# A nanobody against an NTF2 fold immunity protein

The target is an NTF2 fold immunity protein domain-containing protein from Pseudomonadota.

Target sequence: MNERESPIQPMEPFDAQAFTLQFATLMNEWEAAFCAAWRAHGETYIHGAEEAIMAQYREKHEAIQRRYREQYREIFVRYCTDKVRKYGGPDGPMSAGMPTQYDGLNAETPCLCVQKNKNRIEVTWDIKTAILPRKIMFIILRRQQQWRIDSYKYQFTNETTWNNGIL

Starting nanobody, numbered sequentially along the chain: EVQLVESGGGLVQAGGSLRLSCAASGFTFSGSVMGWYRQAPGKQRVVVASITSQGTTFYANSVKGRFTISRDNAKNTVYLQMNSLKPEDTAVYYCARSYFFVFRPLDSWGQGTQVTVSS

Every structure, gain, loss and neutral result described here is computed, not measured.

## CDR3 and the edge of CDR2

The first variant is R104K in CDR3, where the binder's Arg104 lies against target Gly97 and hydrogen-bonds through its backbone to target Ser95. By the model, it is less likely to bind than the start. No reliable pose emerges. Since lysine keeps the charge, arginine's flat guanidinium group may be what suits this surface.

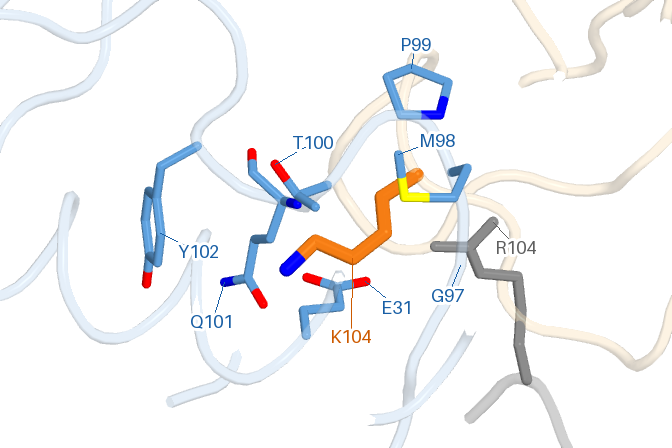
R104K is overlaid on the earlier pose near target Gly97 and Met98, with the old side chain gray, the new one orange and target residues blue. The close-ups each come from a single predicted structure, whose polar contacts are dashed; the description keeps to bonds found in a majority of the models.

Y59W enlarges a CDR2 tyrosine that only grazes target Ala130 and Ile131. The model makes binding less likely and settles on no clear arrangement. Such light contacts do not explain the loss.

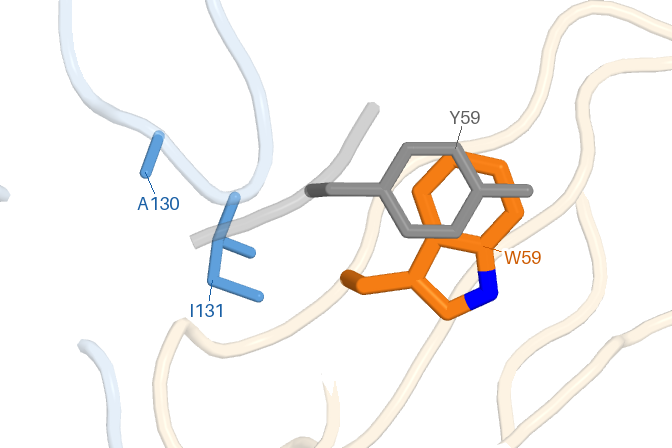
Y59W is shown beside target Ala130 and Ile131.

L106V shortens a CDR3 leucine that rests on target Phe34, Trp38 and Ala96. This variant is predicted to be less likely to bind. Its placement is uncertain, but valine may be too short to reach the aromatic patch.

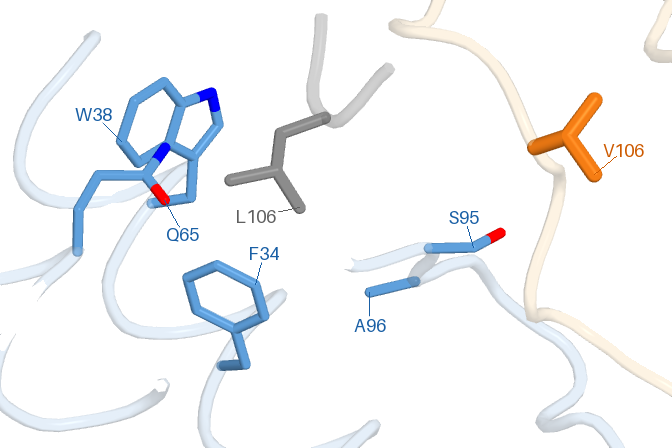
L106V is overlaid on the earlier pose near target Phe34, Trp38 and Ala96.

L106N gives the same patch a polar amide of roughly leucine's size. Binding is less likely in the model, again without a dependable pose. Together, the two substitutions suggest that position 106 needs both reach and a nonpolar surface.

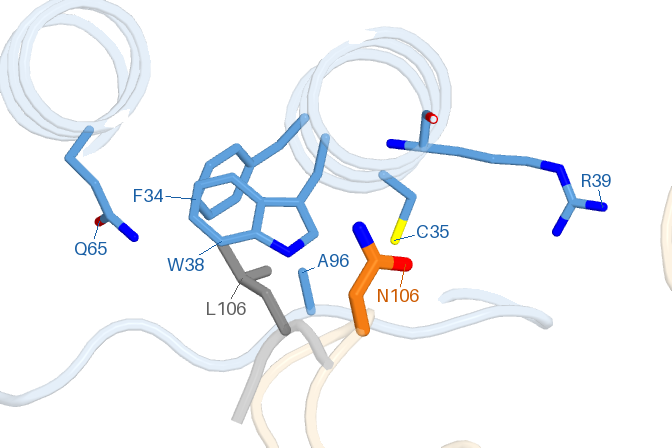
L106N is overlaid on the earlier pose near target Phe34, Trp38 and Ala96.

Y99K+F101L replaces two CDR3 rings. The binder's Tyr99 contacts target Gln101 and Leu132 and hydrogen-bonds to target Arg134, while its Phe101 brushes target Tyr154. The pair is less likely to bind, by the model, and its contacts are unresolved. Lysine could repel Arg134, though either substitution may be responsible.

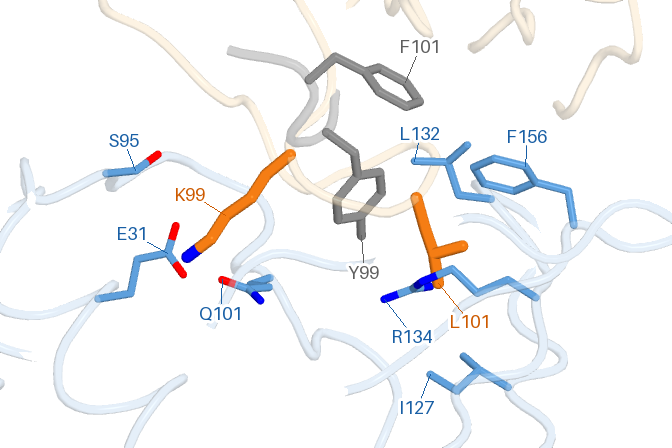
Y99K+F101L is overlaid on the earlier pose near target Gln101, Leu132 and Arg134.

Y99N+D107R changes the same tyrosine and reverses the charge of the binder's Asp107, which has no persistent target contact. The model rates it less likely to bind and cannot place it reliably. Loss of the tyrosine ring would account for both double variants, but neither isolates it. The start remains the best design so far.

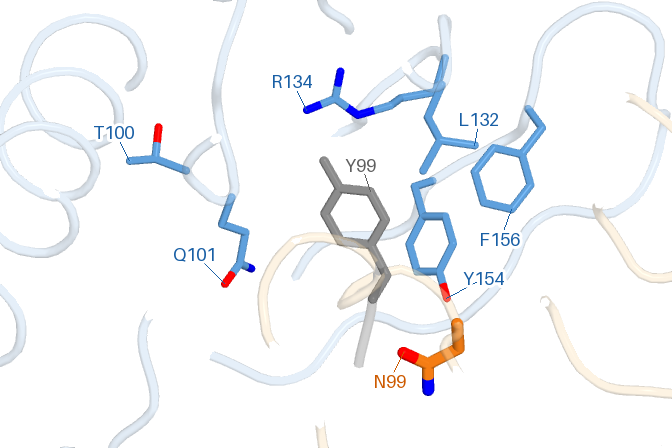
Y99N is shown among target Gln101, Leu132 and Arg134.

F100P puts proline in place of a CDR3 phenylalanine that only skims target Gln101. The result is more likely to bind, by the model, and becomes the best design so far. The binder's Pro100 touches target Gln101 and Tyr154 only lightly, so the benefit may come from proline restricting the backbone to a suitable loop shape.

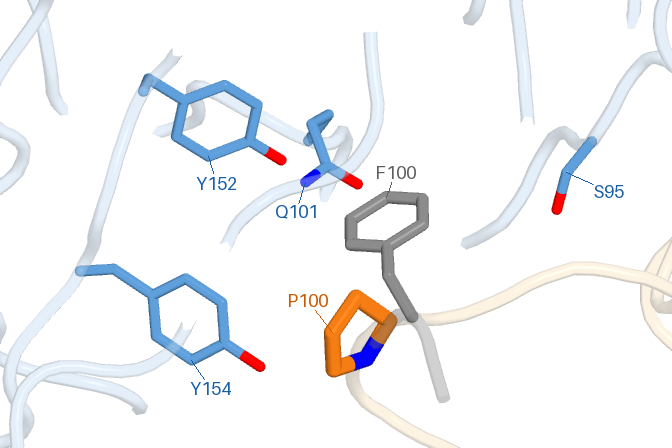
F100P is shown near target Gln101 and Tyr154.

## CDR2 and the surface around target Phe156 and Glu159

F58H alters a CDR2 phenylalanine that now sits against target Ile131, Pro133, Phe156 and Thr157. Compared with the F100P design, it is far less likely to bind in the model. No pose is well defined. The smaller, more polar histidine probably matches this largely hydrophobic surface poorly.

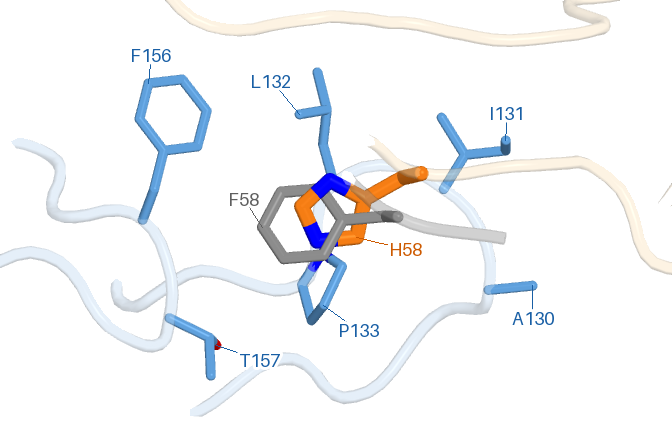
F58H is shown with target Ile131, Pro133, Phe156 and Thr157.

F58M offers those same residues a flexible, nonpolar chain. Predicted binding is far less likely, and the complex is unresolved. Hydrophobicity alone seems insufficient here, and phenylalanine's rigid, flat face may matter too.

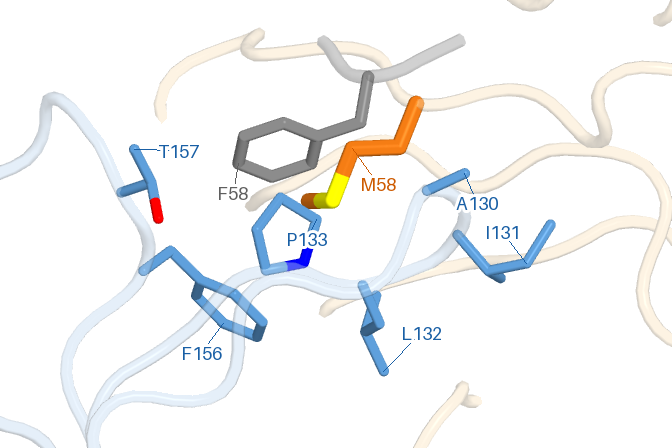
F58M is shown with target Ile131, Pro133, Phe156 and Thr157.

Q54E+P100S changes CDR2 Gln54, which touches and hydrogen-bonds to target Glu159, along with the lightly contacting CDR3 proline. The model finds this variant far less likely to bind and gives it no secure placement. Repulsion between two glutamates and a looser CDR3 are both plausible causes, and they cannot be separated.

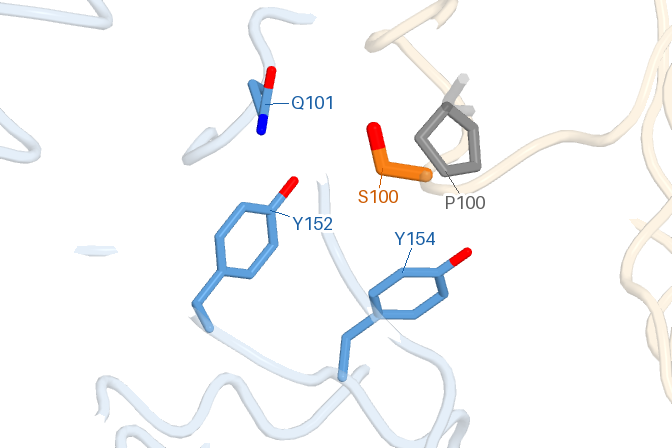
P100S is shown near target Gln101, Tyr152 and Tyr154.

Q54R replaces that glutamine beside target Glu159 with a positive side chain. Binding becomes more likely, by the model, and the substitution is carried forward with F100P. The binder's Arg54 forms a salt bridge with Glu159, lies against target Thr161 and hydrogen-bonds to target Asn163. Elsewhere, its Tyr99 regains a hydrogen bond to target Arg134. Complementary charge and longer reach probably both help.

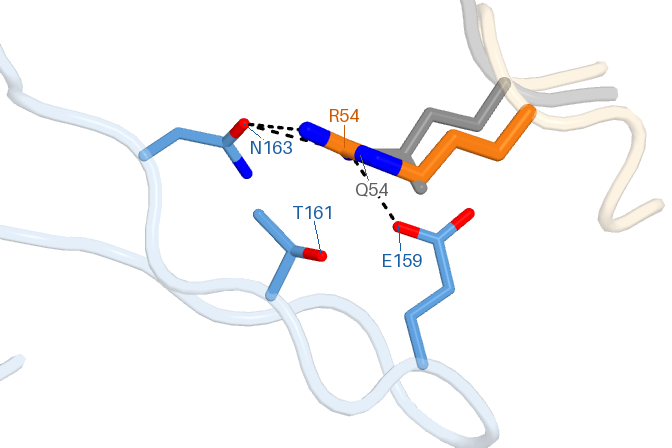
Q54R is shown with target Glu159, Thr161 and Asn163.

## The CDR3 tip and target Ile166

T57G+V102F pairs a change at CDR2 Thr57, which has no lasting target contact, with one at CDR3 Val102, which rests on target Ile166. The model judges it more likely to bind, making it the best design so far. The binder's Gly57 still has no steady partner, while its Phe102 contacts both Gly88 and Ile166 of the target. The ring may cover more surface, although an effect of glycine on CDR2 shape cannot be excluded.

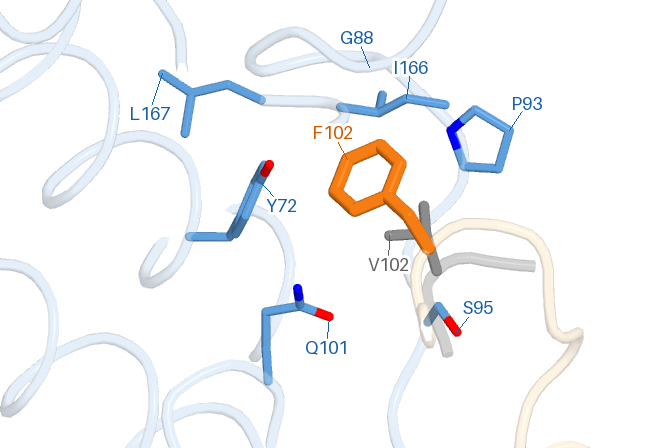
V102F is shown near target Gly88, Pro93 and Ile166.

F103L trims the neighboring CDR3 phenylalanine, which at this stage also leans on target Ile166. This variant is about as likely to bind, by the model, and is not carried forward. The binder's Leu103 has no consistent target contact, while its Asp107 gains a hydrogen bond to target Trp38. Either the ring contributes little or the new bond offsets its loss.

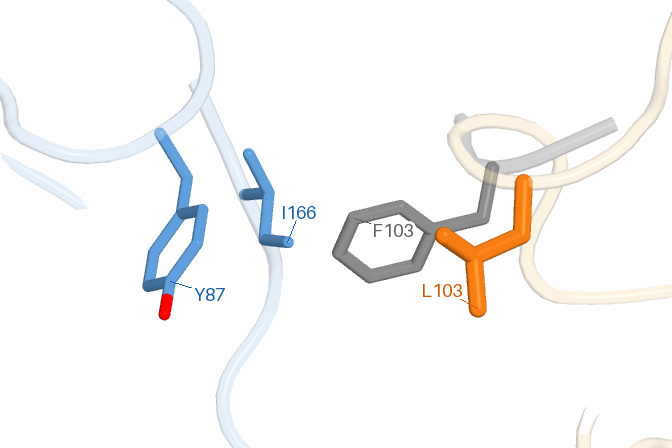
F103L is shown near target Tyr87 and Ile166.

## Contacts around target Phe156, Glu159 and Ser95

T52W places a large ring in CDR2, where the binder's Thr52 fits against target Phe156 and Glu159 and hydrogen-bonds to the latter. The model makes binding far less likely and finds no convincing pose. Tryptophan probably crowds the site, besides removing threonine's hydroxyl.

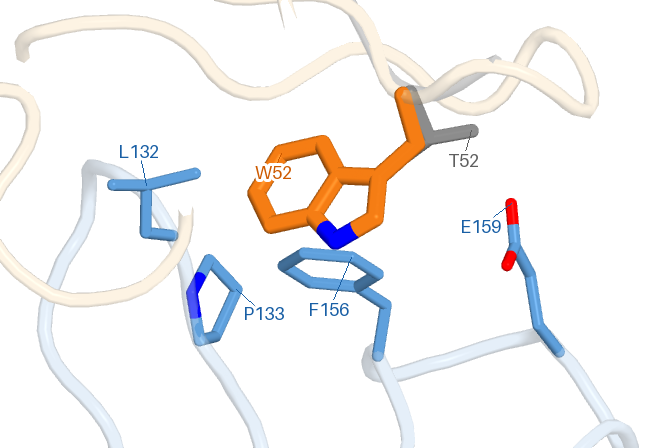
T52W is overlaid on the earlier pose near target Phe156 and Glu159.

R54Q+F101P restores the CDR2 glutamine and adds a second proline to CDR3. In the best design so far, Arg54 contacts target Glu159 and Thr161 without its earlier salt bridge. The binder's Phe101 rests on target Gln101, and its backbone hydrogen-bonds to that residue and to target Ser95. The variant is more likely to bind, by the model, and both substitutions are kept.

The binder's Gln54 touches target Glu159 and hydrogen-bonds to target Thr161, while Pro101 retains the Ser95 bond and the packing against Gln101. Elsewhere in CDR3, Phe102 reaches target Tyr87, Asp107 contacts and hydrogen-bonds to target Trp38, and Tyr99 loses one hydrogen bond to target Gln101. A stiffer loop may seat better, but neither substitution is tested alone in this background.

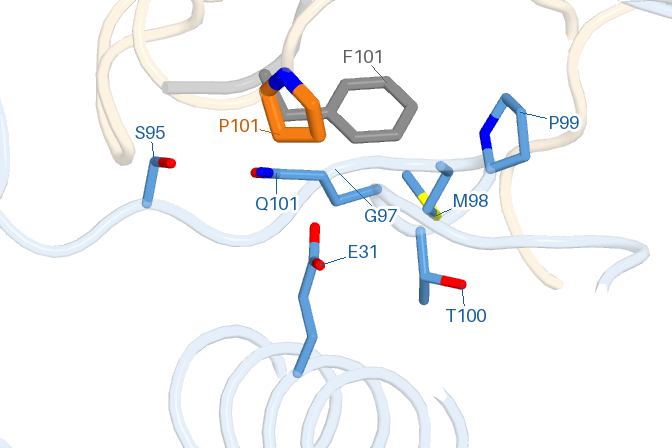
F101P is shown near target Ser95 and Gln101.

V33Y+P101L enlarges a CDR1 valine lying against target Phe156 and replaces the proline that contacts target Ser95 and Gln101. Binding is predicted to be far less likely, and the variant is set aside. Its contacts cannot be assigned reliably. Tyrosine may crowd Phe156, leucine may loosen CDR3, or both.

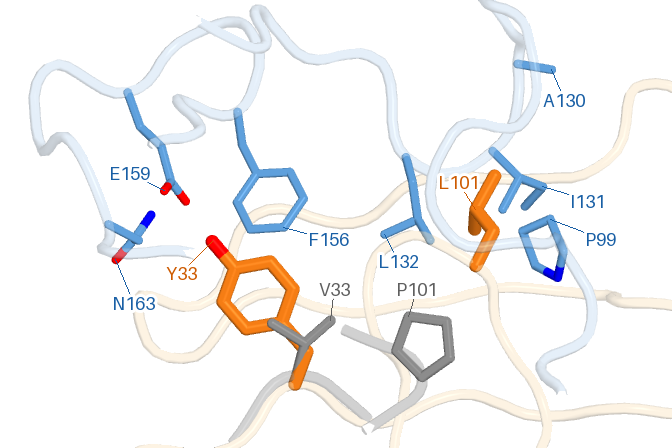
V33Y+P101L is overlaid on the earlier pose, with target Pro99, Leu132 and Phe156 among the residues drawn.

## The interface as a whole

The best design overall carries T57G+F100P+F101P+V102F, with glutamine at position 54 as in the start. By the model, it is far more likely to bind than the starting nanobody, and its interface is predicted with confidence.

Final sequence: EVQLVESGGGLVQAGGSLRLSCAASGFTFSGSVMGWYRQAPGKQRVVVASITSQGTGFYANSVKGRFTISRDNAKNTVYLQMNSLKPEDTAVYYCARSYPPFFRPLDSWGQGTQVTVSS

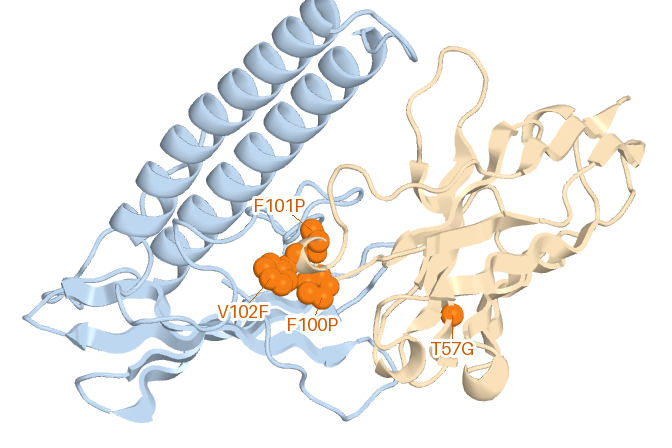
The final complex is shown with the target pale blue, the binder pale orange and side chains that differ from the start as orange spheres.

In CDR3, the predictions favor leucine at 106 against target Phe34 and Trp38, and arginine over lysine at 104. They also favor proline at 100, apparently for loop shape. Support for the binder's Tyr99, Pro101 and Phe102 comes only from paired substitutions, but Tyr99 contacts a broad patch comprising target Gln101, Leu132, Arg134, Tyr154 and Phe156, and Phe102 meets target Tyr87, Pro93 and Ile166. Position 103 tolerates leucine.

In CDR2, the predictions favor a nonpolar aromatic ring at 58, a small hydrogen-bonding residue at 52, and glutamine or arginine at 54 beside target Glu159. Framework residues Tyr37, Arg45 and Val47, which are never varied, add contacts around target Met98 and Pro99.

The model disfavors tryptophan at binder positions 52 and 59, histidine or methionine at 58, and shorter or polar side chains at 106. On the less direct evidence of paired substitutions, it also argues against an acid at 54, bulk at 33, and removing Tyr99 or either introduced proline.